# A two-helix minibinder against a viral tail protein

The surface this binder covers is a patch of strands and loops on a tail protein from a viral metagenome, where aromatic side chains lie among acidic and polar ones. The binder has 68 residues and is built around two helices.

Target: MSSFEIESTLTQDKTIEPSLPEAAGSAVTWTSPTSYSDPESAWINEANAYDGSTDTYASMSDWIPASDWGDYLYLIHAAILTSAIKFKAGQTFGDTIIDIDLYYGSAWHDLYQDDTTHATLIEVNIEEPTAVSVTQARIRFYSDDATAKGHIFELAFGLGGYRVEIESTLGIGD

Starting binder: QRRARLPEGMTAAQWLARIERALESFEEQYAEARGATPERLQQLLQEFKDFLEMAAERLRELEREERQ

Backbone model:
Amino acid sequence: MSSFEIESTLTQDKTIEPSLPEAAGSAVTWTSPTSYSDPESAWINEANAYDGSTDTYASMSDWIPASDWGDYLYLIHAAILTSAIKFKAGQTFGDTIIDIDLYYGSAWHDLYQDDTTHATLIEVNIEEPTAVSVTQARIRFYSDDATAKGHIFELAFGLGGYRVEIESTLGIGD
Amino acid sequence: QRRARLPEGMTAAQWLARIERALESFEEQYAEARGATPERLQQLLQEFKDFLEMAAERLRELEREERQ
Repeated sequence: MSSFEIESTLTQDKTIEPSLPEAAGSAVTWTSPTSYSDPESAWINEANAYDGSTDTYASMSDWIPASDWGDYLYLIHAAILTSAIKFKAGQTFGDTIIDIDLYYGSAWHDLYQDDTTHATLIEVNIEEPTAVSVTQARIRFYSDDATAKGHIFELAFGLGGYRVEIESTLGIGD
Repeated sequence: QRRARLPEGMTAAQWLARIERALESFEEQYAEARGATPERLQQLLQEFKDFLEMAAERLRELEREERQ
């Protein structure tokens, strides 16, 4: 670099922004949302979803409807480069399915939908070529029991730990 | 949406099975919550109370339907 900006560009996955190392041996920087939106007033203790404690949770205020999804909780941050999400979710008193979307590129994108694993931290990579500028995550729950509530203990935006398929070549430093 | 399999309503046997699963879930979460904050424990207890009240109401509705 001039002489030190070593900007190396590496192509591995060819789509991940090269400023961050590959996940296999790279630390991820986790950043919590800064606010929430709950337009249907369907949640309580919403800030617990990003207060940094995995022992507190945001909870649905009422039971998941029998033949429909519950309402979304939205978790908000100023636009942030993101390559992964981590979250810890839970439920009472029945099995649920969690659905998580991310807002980037002026649209909602599916990230994760699966059975809720109670009180377990899960990391999910965003399947995009490079880190994306995210402003929101939204979460909702489904239950075929119609007698369950979903919980969110934590959700955070991660940068790094993505598979780097391209180099970001710093100019060669002296 | 996930609707394809949902029953029209639950039988008494399905309600009993659901209550048993709820009790198991409560017992597990209670053990976990004892080591957490008082707020978490209180929230859990309130949710279980709410579940029992809802289950009782649903079972009363089922009983009324059977009498018709």

All structures and outcomes here are computational predictions, untested by experiment. Every swap is in the binder, and each mutant is made from and compared with the baseline, the best design so far, which carries forward unless replaced.

## Mutant 1

With Arg5→Lys + Gln29→Glu, predicted affinity falls below the baseline. Arg5, in the N-terminal loop, has no steady contact, while Gln29 in helix 1 hydrogen-bonds to the backbone of target Gln91 and rests against His118. Glutamate lacks the amide donor, which may matter, but the mutant cannot be placed with confidence.

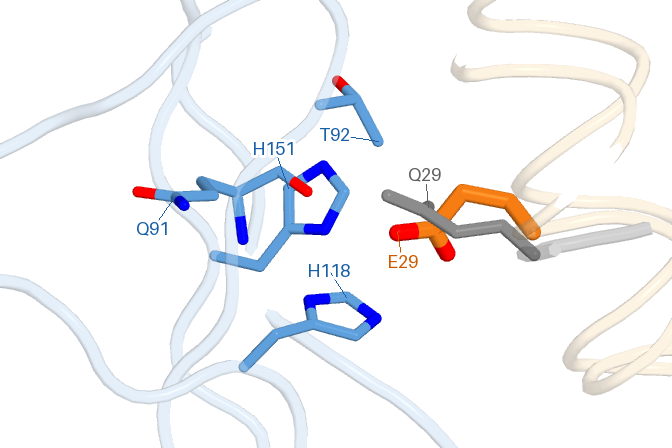
Gln29→Glu near target Gln91, Thr92 and His118, with the old side chain gray, the new one orange and the target blue. Only one of the repeated predictions is pictured each time, with dashes for its possible hydrogen bonds; a bond that most other predictions lack is treated as absent in the text.

## Mutant 2

The Arg40→Gln + Glu47→Ala pair compromises predicted affinity. In helix 2, Arg40 makes a salt bridge with target Asp55 and lies against Tyr57 and Phe153, while Glu47 hydrogen-bonds to target Ser59, Thr92 and His151. Removing both charges plausibly loosens the helix, and no reliable pose emerges.

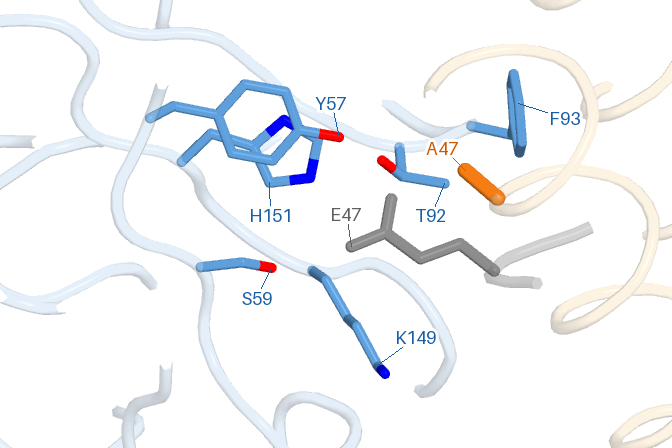
Glu47→Ala with target Ser59, Thr92, Phe93 and His151.

## Mutant 3

For modelled binding, Gln1→Arg + Gln29→Met is detrimental. Position 1 makes no steady contact either way. Met29 fits against target Gln91, Thr92 and His118 but gives up the backbone hydrogen bond, and binder Glu32 loses its bond to His118. Greasy contact seems a poor substitute here.

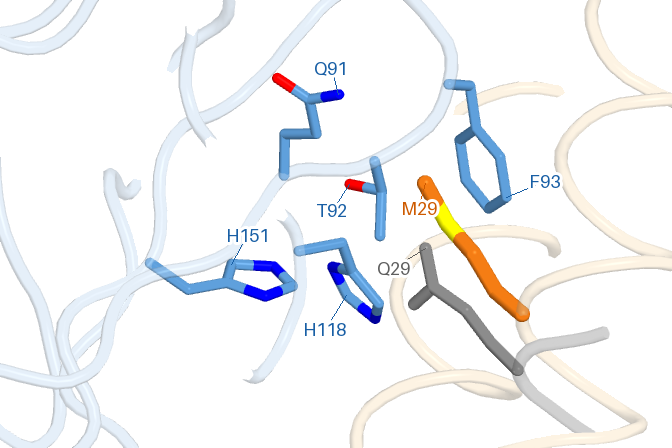
Gln29→Met with target Gln91, Thr92 and His118.

## Mutant 4

Ala22→Lys + Phe26→Leu behaves as a weaker binder in the prediction. Both original helix 1 residues lean on target Phe93. The pose becomes uncertain, so I can only infer that a long, charged chain and a lost ring make a poorer seat for that phenylalanine.

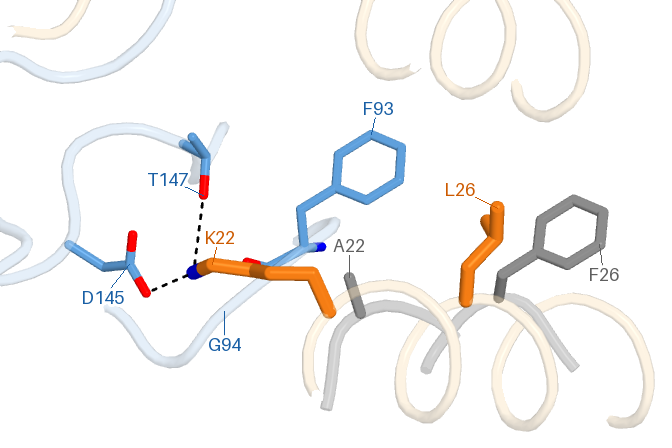
Ala22→Lys + Phe26→Leu around target Phe93 and Gly94.

## Mutant 5

Ala22→Arg + Glu32→Tyr makes for a much worse predicted binder, with no dependable pose. Arginine may crowd target Phe93, as lysine may have done, but the mutant also removes the helix 1 carboxylate that bonds to target His118.

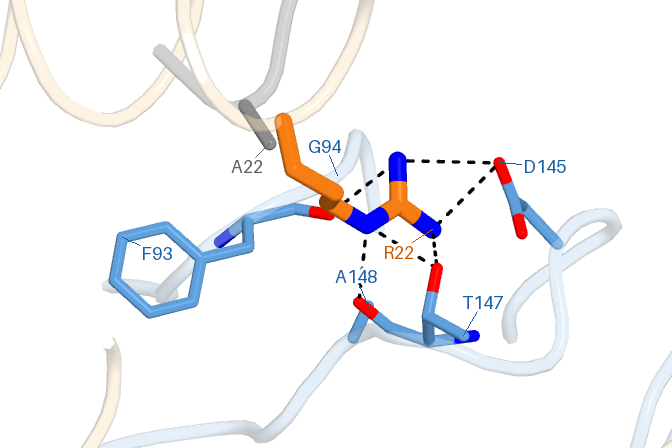
Ala22→Arg near target Phe93, Asp145 and Thr147.

## Mutant 6

With Ala22→Gly + Met54→Tyr, predicted affinity rises far above the baseline, and both swaps carry forward. Gly22 only grazes target Phe93. In helix 2, Met54 lay against target Trp63 and Thr147; Tyr54 keeps Trp63 and adds a hydrogen bond to the Ala146 backbone, a natural job for a ring with a polar tip.

Binder Pro7 and Trp15 also pick up target Ala66 and Ala146, respectively, while binder Gln29 loses its hydrogen bond. The tyrosine is the tempting explanation, but glycine may let the helix settle differently.

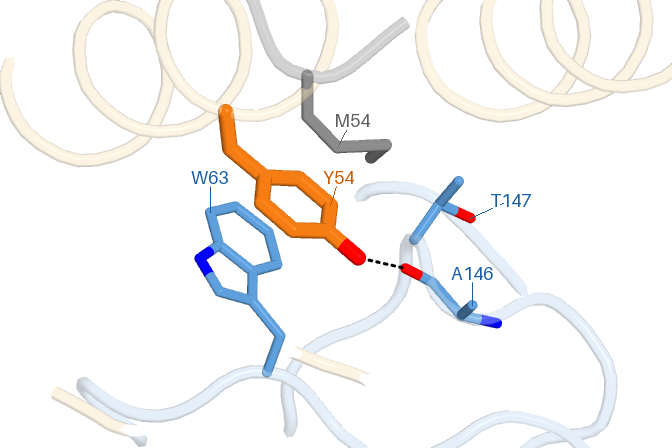
Met54→Tyr with target Trp63, Ala146 and Thr147.

## Mutant 7

The Ala4→Arg + Gly35→Ala pair severely compromises predicted affinity. Ala4 sits against target Trp63, whereas Arg4 finds no steady partner. Position 35, between the helices, has no steady contact in either form, yet nearby binder Thr37 loses its hydrogen bonds to target Asp55. The turn may need glycine's flexibility.

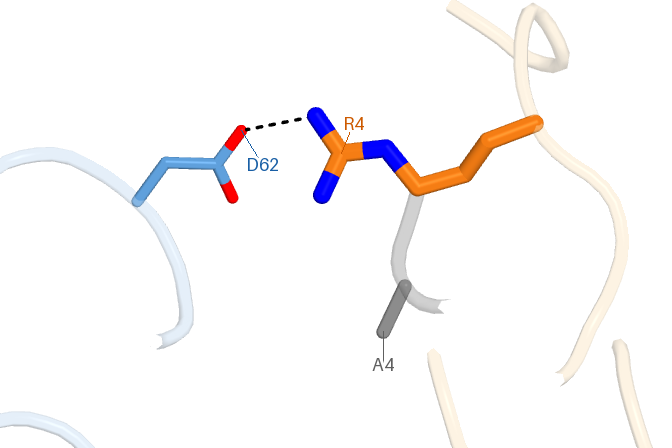
Ala4→Arg near target Asp62, with the old binder laid onto the new pose.

## Mutant 8

For modelled binding, Arg2→Tyr + Phe48→Leu is beneficial, and this becomes the baseline. Arg2 engaged target Asp62 and Asp71, while Tyr2 just brushes Trp63. In helix 2, Leu48 makes less contact with target Phe93 than the ring did. Binder Arg3 gains a salt bridge to Asp62, but the contacts do not really explain the improvement.

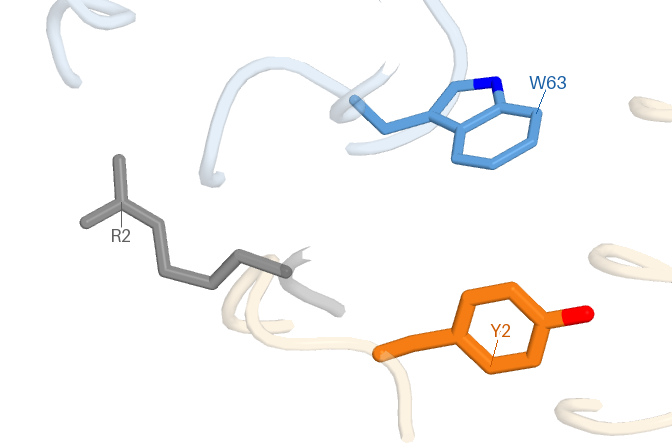
Arg2→Tyr near target Trp63, with the old binder laid onto the new pose.

## Mutant 9

Arg21→Phe + Glu47→Asn behaves as a far weaker predicted binder, and it docks differently. Helix 1 position 21 moves from the fringe of target Asp145 onto Tyr57, His118, His151 and Phe153. Glu47 was hydrogen-bonded to target Tyr57 and His151; the shorter, neutral Asn47 instead meets Phe93 and Thr147. A new sticky ring and a lost anchor could each drive the shift.

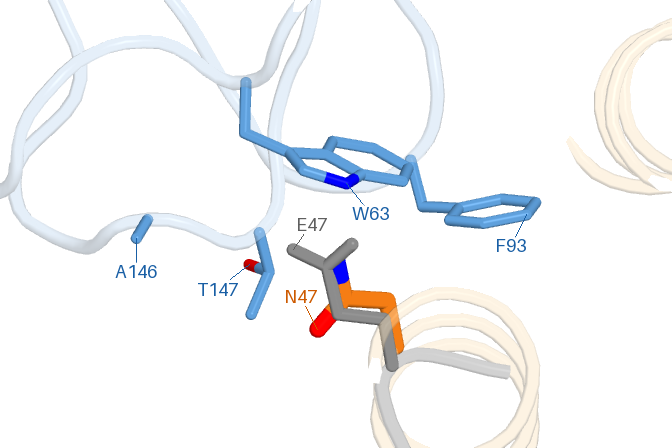
Glu47→Asn near target Phe93 and Thr147, with the old binder laid onto the new pose.

## Mutant 10

Glu32→Pro + Leu44→Arg makes for a much worse binder in the model. Arg44 in helix 2 touches target Tyr57 as leucine did, but Pro32 abandons target His118. Binder Ser25 also loses its hydrogen bonds to the target backbone at Phe93 and Gly94, suggesting that proline disturbs helix 1.

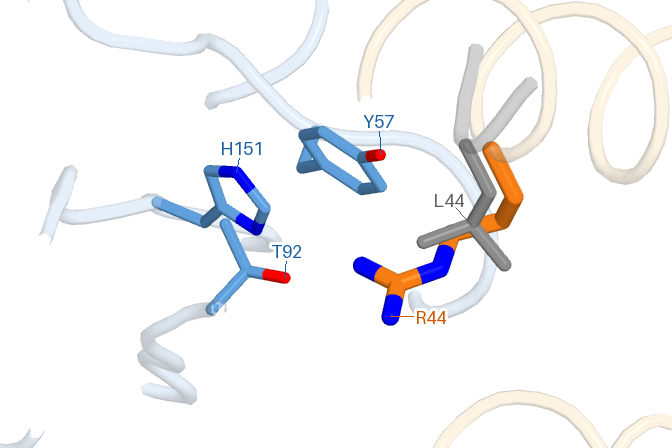
Leu44→Arg with target Tyr57, Thr92 and His151.

## Mutant 11

With Leu6→Ile + Ala36→Phe, predicted affinity drops far below the baseline, and the placement is unreliable. Both original loop residues are peripheral, Leu6 skimming target Ala66 and Ala146, and Ala36 skimming Asp55. Such light contacts do not explain the loss, though a bulky ring might distort the turn.

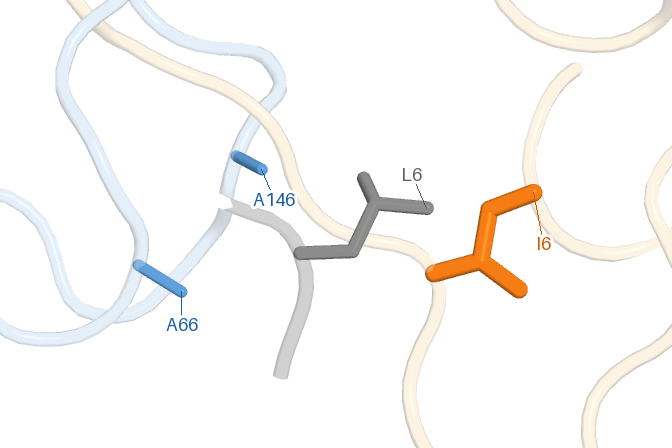
Leu6→Ile near target Ala66 and Ala146, with the mutant laid onto the earlier pose.

## Mutant 12

The Pro7→Leu + Arg18→Met pair lowers predicted affinity. Leu7 largely lets go of target Ala66, and binder residues 3 to 5 lose contacts, perhaps because proline braces the loop. Met18 in helix 1 spreads over target Asp145, Ala146 and Thr147 but cannot keep arginine's salt bridge to Asp145.

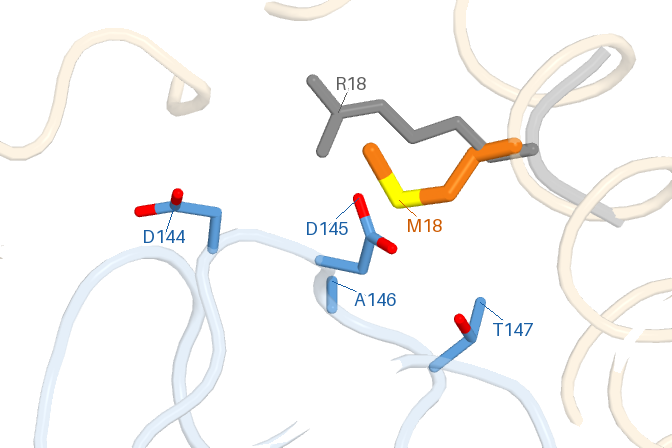
Arg18→Met with target Asp145, Ala146 and Thr147.

## Mutant 13

For modelled binding, Gln29→Arg + Gln43→Leu is about neutral, so the baseline stays. Arg29 retains target Thr92 and His118 but not Gln91. In helix 2, Leu43 trades a hydrogen bond to the target Tyr57 backbone for contact with Thr56, while still touching Tyr57. Both sites look tolerant, unless the effects cancel.

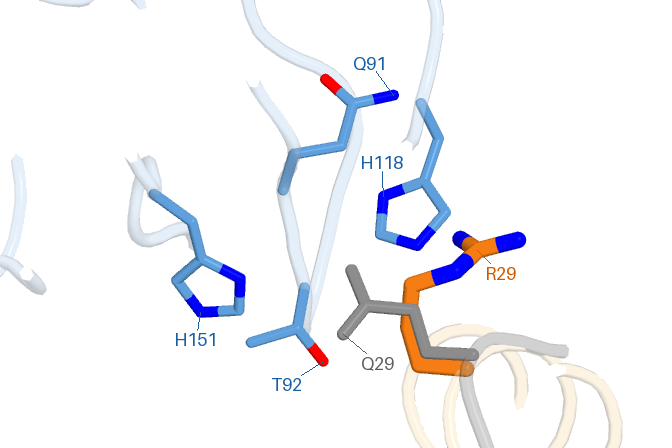
Gln29→Arg with target Gln91, Thr92 and His118.

## Mutant 14

Arg40→Glu + Leu48→Ile behaves as a far weaker predicted binder, without a trustworthy pose. Leu48 hardly reaches target Phe93, whereas Arg40 pairs with target Asp55. Putting an acid opposite that aspartate is the likelier problem, although β-branched isoleucine is also less suited to a helix.

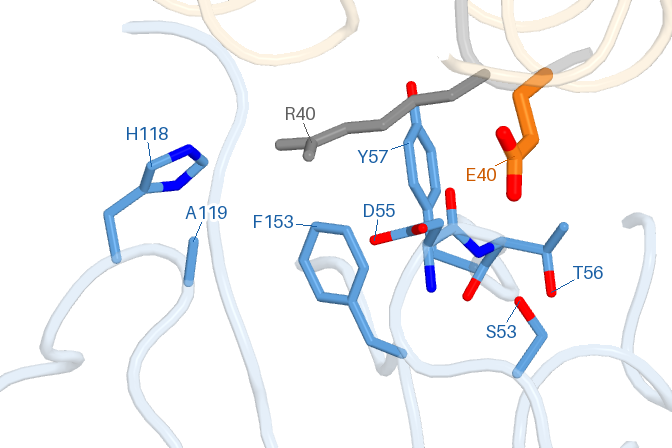
Arg40→Glu with target Asp55, Tyr57 and Phe153.

## Mutant 15

Trp15→His + Glu39→Gln makes for a much worse predicted binder. Position 39 in helix 2 skirts target Thr56 either way. In helix 1, Trp15 covers target Ala146 and Thr147, but the smaller histidine holds neither. Binder Arg3 and Arg5 lose their salt bridges too, so the indole may also support the N-terminal loop.

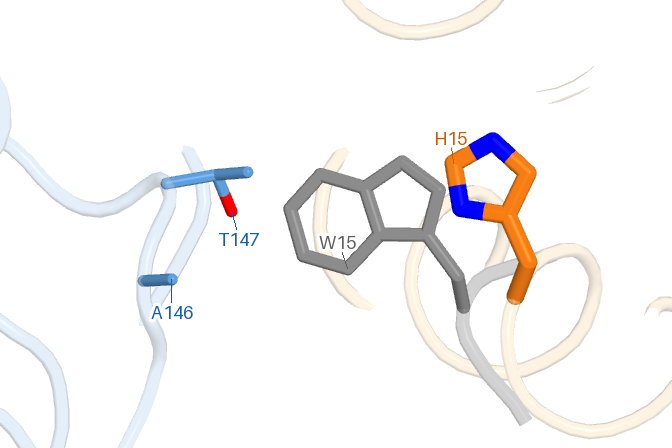
Trp15→His with target Ala146 and Thr147.

## Mutant 16

With Pro7→Lys + Gln43→Arg, predicted affinity roughly matches the baseline, which is kept. Lys7 still reaches target Ala66, so proline appears dispensable after all. Arg43 stays against target Tyr57 without glutamine's backbone hydrogen bond, again suggesting that this bond contributes little.

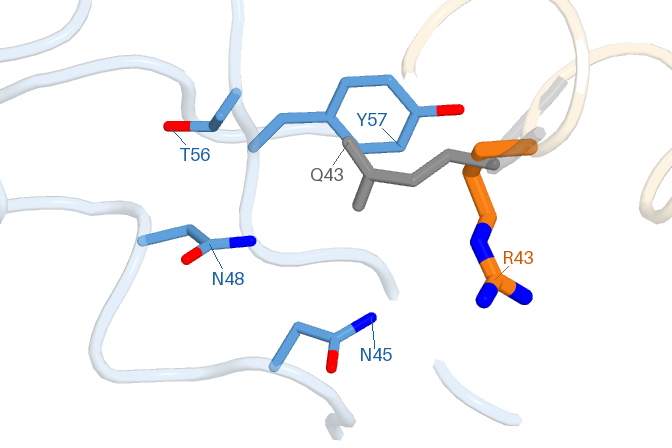
Gln43→Arg with target Asn45, Asn48, Thr56 and Tyr57.

## Mutant 17

The Ala36→Asn + Arg40→Leu pair sharply reduces predicted affinity and leaves the pose unresolved. Ala36 only borders target Asp55. Leucine might mimic arginine's contact with target Phe153, but it cannot form the salt bridge to Asp55, which I suspect is the greater loss.

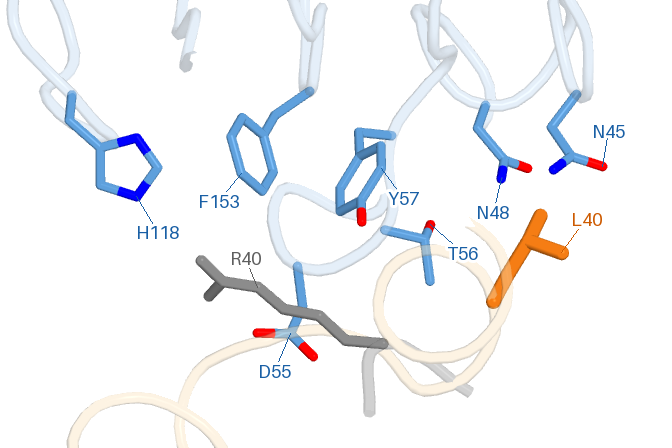
Arg40→Leu near target Asp55 and Phe153, with the mutant laid onto the earlier pose.

## What this surface asks of a binder

The best design is mutant 8, carrying Arg2→Tyr + Ala22→Gly + Phe48→Leu + Met54→Tyr. It is predicted to bind far better than the start, with a confidently modelled interface.

Final binder: QYRARLPEGMTAAQWLARIERGLESFEEQYAEARGATPERLQQLLQELKDFLEYAAERLRELEREERQ

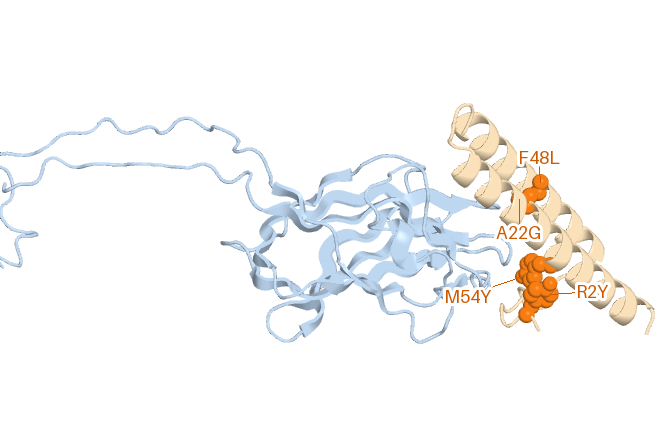
The final complex, with the target pale blue, the binder pale orange and the side chains that differ from the start as orange spheres.

Since the swaps come in pairs, individual preferences remain inferences. The predictions favor an aromatic center: binder Phe26 and Phe51 against target Phe93, binder Tyr54 against Trp63 with a hydrogen bond to Ala146, and binder Trp15 over Ala146 and Thr147. Position 22, beside Phe93, seems best kept small.

Around this center, they favor binder arginines facing target aspartates, above all Arg40 at Asp55, along with Arg18 at Asp145, Arg3 at Asp62 and Arg5 at Asp68. Binder glutamates suit the target histidines, Glu32 at His118 and Glu47 at His151, while binder Ser25 and Thr37 add hydrogen bonds. Positions 7 and 43 appear adaptable, and 29 can accept arginine.

The predictions argue against removing the charges at 40 and 47, placing a long basic chain at 22, shrinking Trp15, introducing proline at 32, or enlarging the small turn residues at 35 and 36.